Mutating an antibody Fv against a Fis-type helix-turn-helix protein

The starting design is an antibody Fv whose heavy chain (HC) lies mainly against the helices of its target, while its light chain (LC) meets polar loops. The target is a Fis-type helix-turn-helix protein from Zetaproteobacteria, possibly just one domain of it. All structures and binding effects described here are computed, not measured.

Target: MKRILVIEDQTSIREIVSDLLREFELADTVAEADSIEQARQLLADACWDAIITDMSLSDGNILDLIESMQLQGYAFPPILLMSGFLYGESELRARKTGIRHILSKPFVPSKLIDCVQLMLESGRHAK

Starting design: VH: EVKLQESGGGLVQPGGSLKLSCATSGFTFRLYGLYWVRQTPEKRLEWVAYIRARGGKKYYPDTVKGRFTISRDNAKNTLYLQMSRLKSEDTAMYYCARNFSVLQEDYWGQGTTVTVSS VL: DIVLTQSPSSLSASLGDTITITCHASQNITSYLSWYQQKPGNIPKLLIYKASWLATGVPSRFSGSGSGTGFTLTISSLQPEDIATYYCQQDFKREITFGGGTKLEIK

The two are predicted to dock like this:
């Protein structure tokens, strides 16, 4: 029913997010990517109901990938962006790609759950 | 307040076994992965076990793999470390820890001492 | 495993000095490096996470920088309470590792 892609290079954060999504039954399927390259492959191979991603990964910036795929006509599902940056140039760039959900790092489990629930409800109402 | 308290340390002969416990309170235990980390007499810090939330996968460094077993009881909010075939190199202060950059804070217990000596 | 090499292993400095401690990672860990302070007789305490973010209650005279493989902890205006051993630690991988420590003494 809900297929969520988690993109995060830090193993502990990626595992925490995935475990919370399953524990609170926010996703039926959770897939994980630890890099831009792995994310690109998973986005090309399947459809996702939501994406939860870090902004900076070991092999680049996720916004570069998002922008390039949008130029190719890819329609992204709702994206929750996890970032240590609260504002500035990166925030403006994210908003230009259409990202409306930002979760500041560090965060507590309840904050992640609330953000994901809001994001999934917003996507439903927006359709 | 997040609290972690280790117990079960002591003096043991080489080849012996011990089971450490870490009682926790002040957080929703089942949502967190947890570590055992030890500090040797030379003040070196090293992880010795990790268990994911939900009581799932367990991970160990090669130095203890096959000898140590981490486990958790989510109903009792307690983390365990079963140590077997102990060696003198296992002598250390053992801490349980909730190590998460996600939370900007890292919580450690006060530690329990394990001494492996004949 | 990701090896963290700390330098120097020990350091002696005067009150009011600024000192730096370095940590080199054996592979790219982006910014997932923390710094811990362990005062004599105490447990390790988090100072810096994600290379440069101060943990709660840590004085601003502590700062961290770096990404990739090279990281620096800077302590300015040294105070008597800064006598401790300092450790870097990576949590890029779940197999977390620590540097060997830097023992700081104040003259």
């Amino acid at each position: 029913m809900k297929r969520i892609l988690v993109i995060e290079d830090q193993t502990s954060i990626r595992e925490i997010v995935s475990d919370l999504l399953r524990e609170f039954e926010l996703a039926d399927t959770v897939a994980e990517a630890d890099s831009i390259e792995q994310a690109r492959q998973l986005l090309a191979d399947a459809c996702w109901d939501a994406i939860i991603t870090d902004m900076s990964l070991s092999d680049g910036n996720i916004l570069d990938l998002i922008e390039s795929m949008q130029l190719q006509g890819y329609a992204f599902p709702p994206i929750l962006l996890m970032s240590g940056f609260l504002y500035g140039e990166s925030e403006l760039r994210a908003r230009k790609t259409g990202i409306r959900h930002i979760l500041s790092k560090p965060f507590v489990p309840s904050k992640l759950i609330d953000c994901v629930q809001l994001m999934l409800e917003s996507g439903r109402h927006a359709k | 307040e997040v609290k972690l308290q280790e117990s079960g340390g002591g003096l043991v002969q080489p080849g012996g076994s011990l089971k450490l416990s870490c009682a926790t309170s002040g957080f929703t235990f089942r949502l967190y992965g947890l570590y055992w980390v030890r500090q040797t007499p030379e003040k070196r810090l090293e992880w010795v076990a990790y268990i994911r939330a939900r009581g799932g996968k367990k991970y160990y460094p090669d130095t203890v793999k096959g000898r140590f077993t981490i486990s958790r009881d989510n109903a009792k909010n307690t983390l365990y470390l079963q140590m077997s075939r102990l060696k003198s190199e296992d002598t250390a202060m053992y801490y349980c820890a909730r190590n998460f950059s996600v939370l900007q804070e890292d919580y450690w217990g006060q530690g329990t001492t394990v001494t492996v000596s004949s | 495993d990701i090896v963290l090499t700390q330098s120097p292993s020990s350091l002696s400095a005067s009150l009011g000095d600024t000192i730096t401690i370095t940590c080199h990672a054996s592979q790219n860990i982006t910014s997932y490096l923390s710094w811990y302070q362990q005062k004599p007789g105490n447990i390790p305490k988090l100072l810096i996470y994600k290379a440069s973010w101060l943990a709660t209650g840590v004085p601003s005279r502590f700062s961290g920088s770096g990404s990739g493989t090279g990281f620096t902890l800077t302590i300015s205006s040294l105070q008597p309470e800064d006598i401790a051993t300092y450790y870097c630690q990576q949590d890029f991988k779940r197999e977390i590792t620590f540097g060997g420590g830097t023992k700081l003494e104040i003259k």

Numbering is sequential along each chain, and residues without an HC or LC label belong to the target. HC arginines form salt bridges with E15, D19 and E23, hydrophobic HC side chains meet I13, I16, L20 and F24, and the LC hydrogen-bonds along E8 to T11. This is the initial working design.

The first mutant combines Y to R at HC position 50, Y to N at LC position 32 and R to L at LC position 94. HC Y50 grazes E15, LC Y32 hydrogen-bonds to E8 and D9, and LC R94 forms a salt bridge with E15. Per the model, these mutations probably impair recognition of the target. The mutant cannot be placed reliably, so lost polar contacts are only a possible cause.

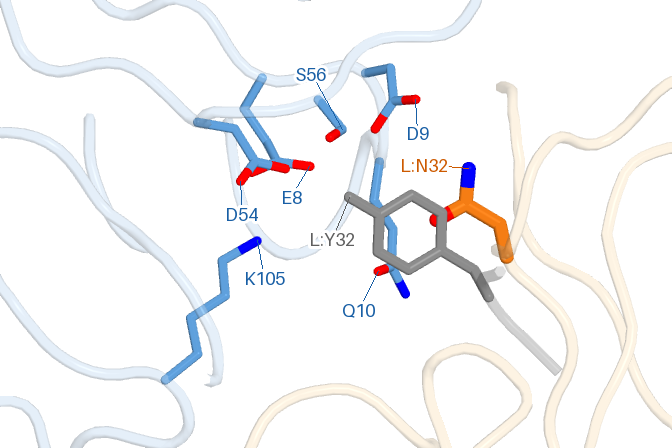
Y to N at LC position 32 near E8, D9 and Q10, with the old side chain gray, the new one orange and target residues blue. Throughout, dashed lines are the polar contacts of just the one model drawn; only those that persist from model to model count as bonds in the text.

Next come L to I at HC position 31, which touches L20, E23 and F24, and Y to L at LC position 49, which skims P106. The complex is predicted to hold about as tightly as the working design, which is retained. HC I31 keeps the same partners and LC L49 settles against P106, suggesting that both sites tolerate these hydrophobic substitutes.

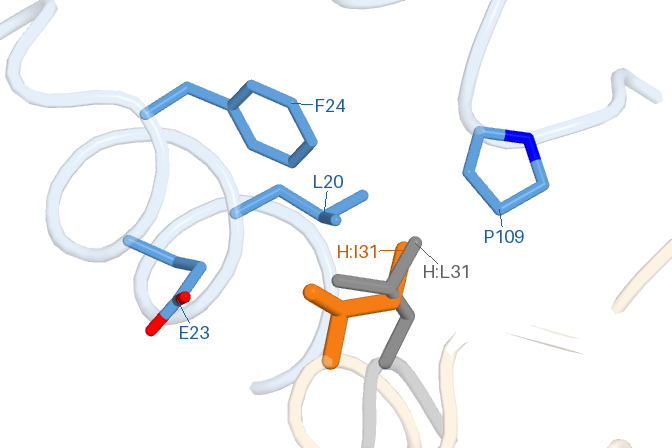
L to I at HC position 31, with L20, E23, F24 and P109.

Another mutant pairs Y to F at HC position 59, at the fringe of E15, with L to K at HC position 103, marginally touching P106 and F107. Predicted affinity falls sharply, and no dependable binding mode emerges. A charge beside nonpolar residues may be costly, but the two mutations are not separated.

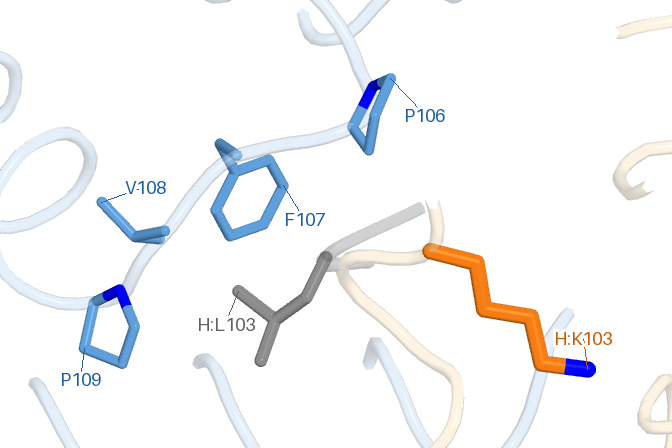
L to K at HC position 103, beside P106 to P109.

R to P at HC position 54 is tested with L to I at HC position 103 and F to Q at LC position 92. HC R54 touches D19 and pairs with E23, HC L103 is peripheral, and LC F92 rests on D9 while bonding to T11 through its backbone. With these installed, the Fv is expected to be an inferior binder. LC Q92 adds hydrogen bonds, but HC P54 and HC I103 hardly reach the target and HC V102 leaves I13. The new bonds apparently fail to offset the losses.

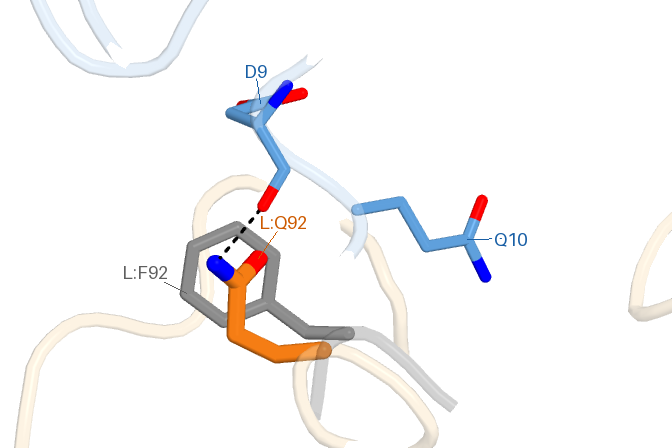
F to Q at LC position 92, with D9 and Q10.

The following mutant carries V to F at HC position 102, T to N at LC position 30 and Y to H at LC position 32. The old residues touch I13, S58 and the E8 to Q10 stretch, respectively. Per the model, the set probably enhances recognition, and it becomes the working design. HC F102 spans I13, I16 and F107, LC N30 hydrogen-bonds to D9, and LC H32 bonds to D9 and Q10. Fuller hydrophobic burial and well-matched polar groups may both contribute.

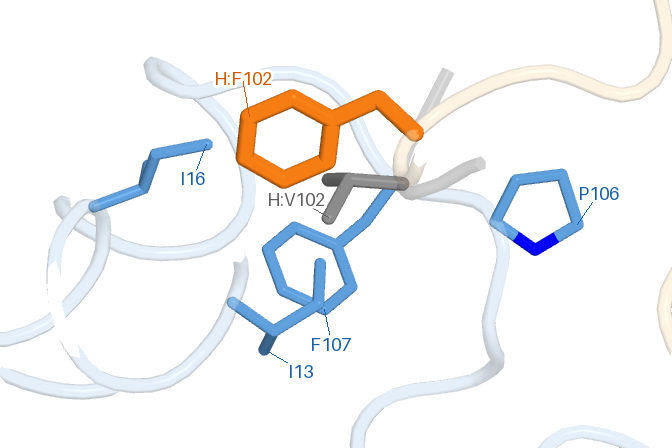
V to F at HC position 102, among I13, I16, P106 and F107.

R to S at HC position 30 replaces a salt-bridge partner of E23. The modelled complex is less tight than the working design. Serine makes no lasting contact and HC R54 slips off R22, so the arginine probably helps secure this acidic edge.

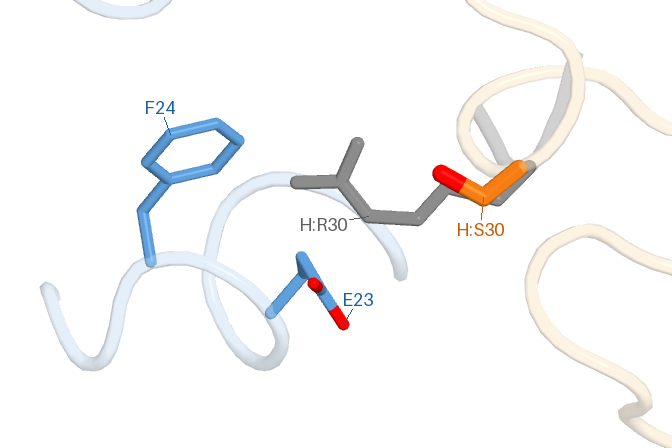
R to S at HC position 30, near E23 and F24.

A to I at HC position 53, which just reaches D19, accompanies D to N at LC position 91, which hydrogen-bonds to Q10. Predicted affinity rises, and both mutations are carried forward. HC I53 lies across I16, D19 and L20, plausibly covering exposed helix surface. LC N91 preserves the Q10 bonds while shedding a negative charge near an acidic loop.

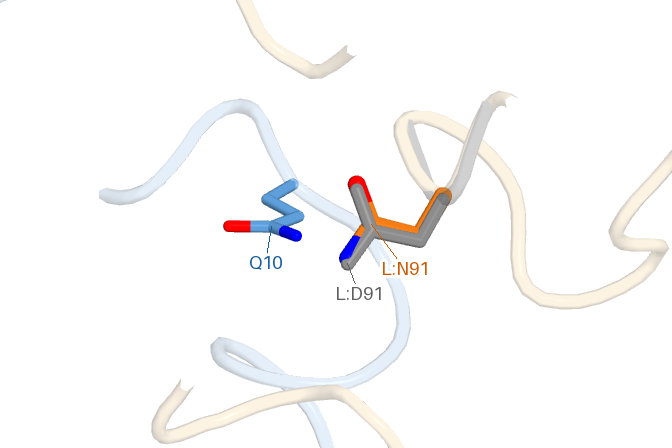
D to N at LC position 91, with Q10.

Three LC mutations follow: N to R at position 30, N to K at position 91 and K to S at position 93. LC N30 contacts D9 and S58, LC N91 bonds to Q10, and LC K93 brushes T11. With these in place, the Fv is expected to be a much poorer binder. LC R30 gains salt bridges with D9 and D54, yet LC K91 keeps only the backbone bond to Q10 and LC H32 loses its bond to D9. The longer side chains may disrupt a closely fitted network.

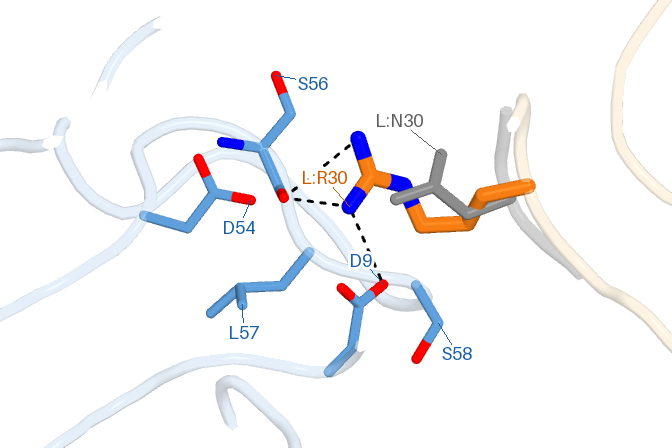
N to R at LC position 30, with D9, D54 and S56 to S58.

N to D at LC position 30 alters the same partner of D9 and S58 on its own. Per the model, it probably impairs recognition severely. The S58 contact survives, but a hydrogen bond to D9 gives way to two neighboring negative charges, which likely repel.

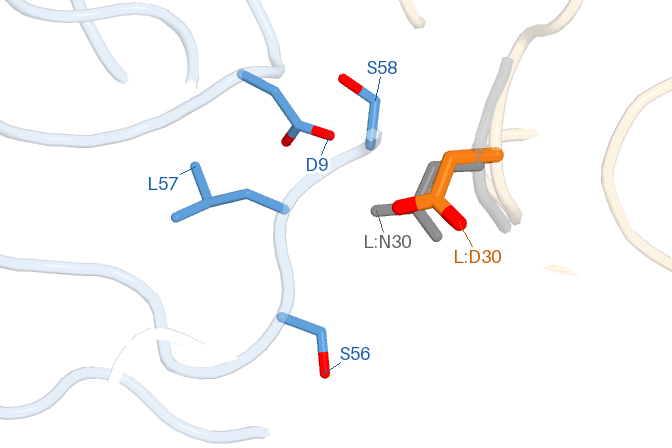
N to D at LC position 30, with D9 and S56 to S58.

L to Q at HC position 31, now against L20, F24 and P109, is combined with L to F at HC position 103, which grazes P106. The complex is predicted to be looser than the working design. HC Q31 retains only P109 and HC F103 stays peripheral. A polar amide may be a poor match for this hydrophobic patch.

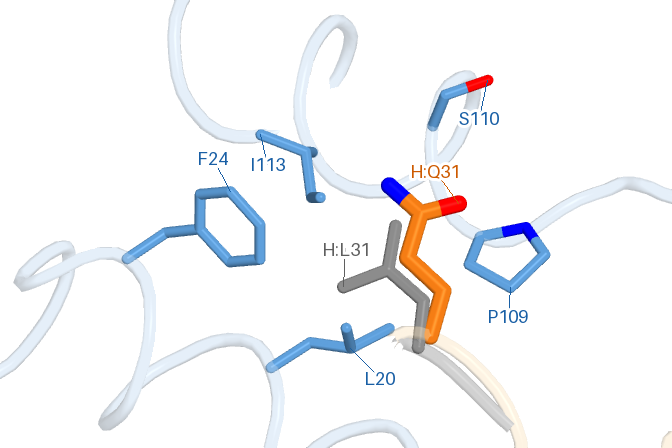
L to Q at HC position 31, near L20, F24, P109 and I113.

F to A at HC position 100 trims a residue that began against I16 but now has no persistent contact. Computed affinity rises, making this the working design. Alanine also makes no contact, but HC F102 reaches V17 and HC L103 meets K105 and P106, while HC N99 and HC Q104 each lose a partner. Removing the ring perhaps lets the loop seat better.

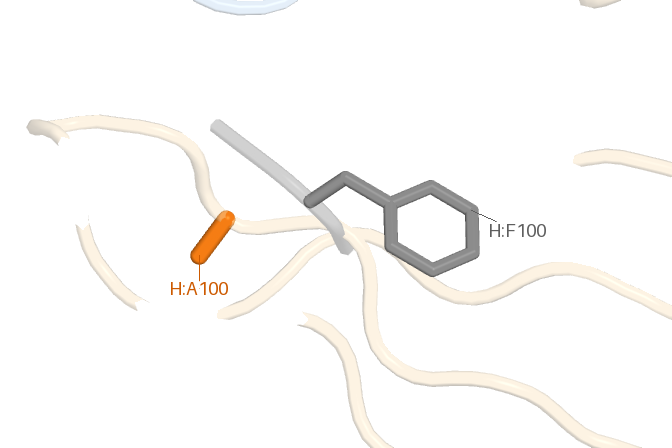
F to A at HC position 100, with no target residue close enough to draw.

Y to I at HC position 32 changes a residue resting on P109. With isoleucine installed, the Fv is expected to be a weaker binder. The P109 contact persists, but HC F102 leaves I16 and V17 as its loop rearranges, suggesting an indirect cost.

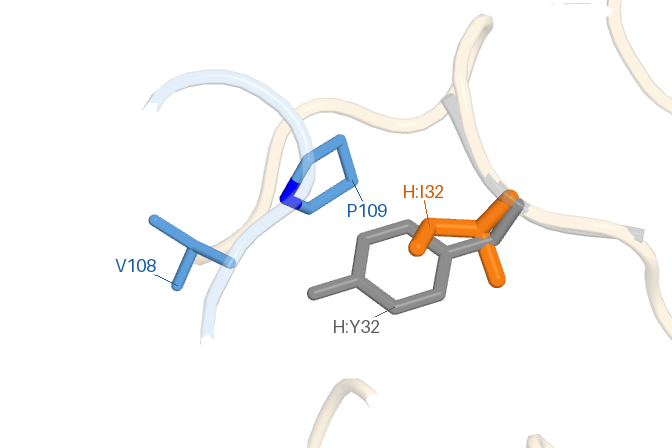
Y to I at HC position 32, beside V108 and P109.

R to L at HC position 54, the partner of D19 and E23, is joined by L to M at HC position 103, against K105 and P106. Per the model, the pair probably improves recognition, and both are kept. HC L54 leans on E23, HC M103 retains both neighbors, and HC F102 extends to P109 and L112. The salt bridge is evidently dispensable here, and the gain may reflect better seating of the phenylalanine.

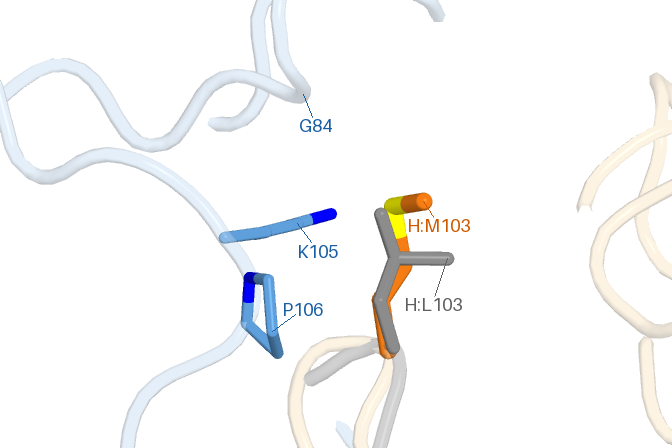
L to M at HC position 103, with G84, K105 and P106.

N to Y at LC position 91, which bonds to Q10, is paired with K to R at LC position 93, at the edge of T11. The modelled complex is far less tight than the working design. LC Y91 touches Q10 without hydrogen bonds, LC R93 remains marginal, and HC I53 and HC F102 lose hydrophobic contacts. The bulky ring may shift the whole Fv.

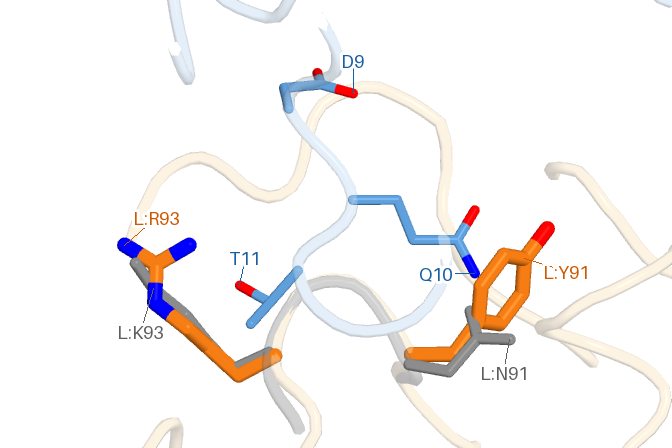
N to Y at LC position 91 and K to R at LC position 93, with D9, Q10 and T11.

L to F at HC position 31, touching F24 and P109, is tested with Y to E at HC position 32, also on P109. Predicted affinity stays roughly level, and the working design stands. HC F31 adds L20 and I113 while HC E32 nearly loses P109, so gain and loss may cancel.

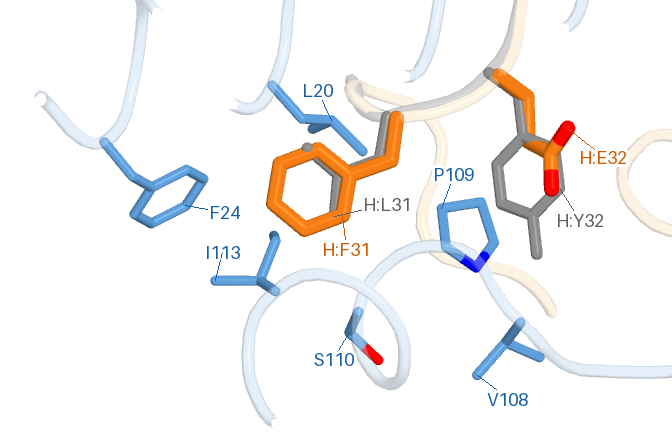
L to F at HC position 31 and Y to E at HC position 32, near L20, F24, P109 and I113.

The best design overall therefore carries HC I53, L54, A100, F102 and M103 with LC N30, H32 and N91. It is predicted to bind far better than the start, through a confidently modelled interface.

Final design: VH: EVKLQESGGGLVQPGGSLKLSCATSGFTFRLYGLYWVRQTPEKRLEWVAYIRILGGKKYYPDTVKGRFTISRDNAKNTLYLQMSRLKSEDTAMYYCARNASFMQEDYWGQGTTVTVSS VL: DIVLTQSPSSLSASLGDTITITCHASQNINSHLSWYQQKPGNIPKLLIYKASWLATGVPSRFSGSGSGTGFTLTISSLQPEDIATYYCQQNFKREITFGGGTKLEIK

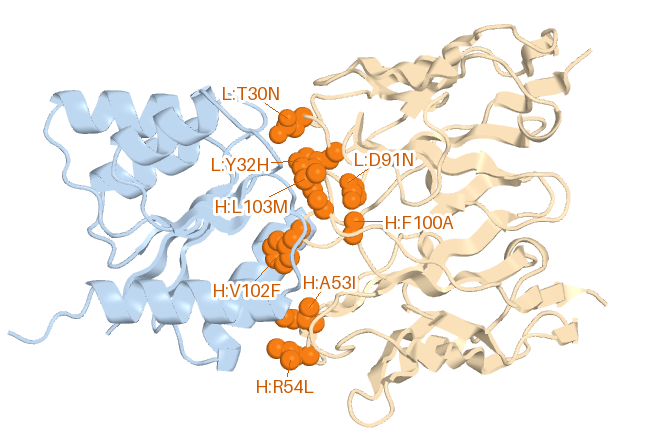
The final complex, with the target pale blue, the binder pale orange and side chains that differ from the start as orange spheres.

The predictions favor an aromatic anchor at HC position 102, among I13, I16, V17, M82, F107, P109 and L112. Around it they favor hydrophobic side chains at HC positions 31, 53, 54 and 103, tyrosine at HC position 32 and a small residue at HC position 100, although several of these were only changed in combination. D9 and Q10 appear best served by compact, neutral hydrogen-bonding groups at LC positions 30, 32 and 91. HC R52 and LC R94 keep their salt bridges to the acidic helix, and HC R30 is best retained, though its bridge is absent from the final model. The clearest thing to avoid is a negative charge beside D9. On less direct evidence, the predictions also disfavor bulk at LC position 91, glutamine at HC position 31 and lysine at HC position 103.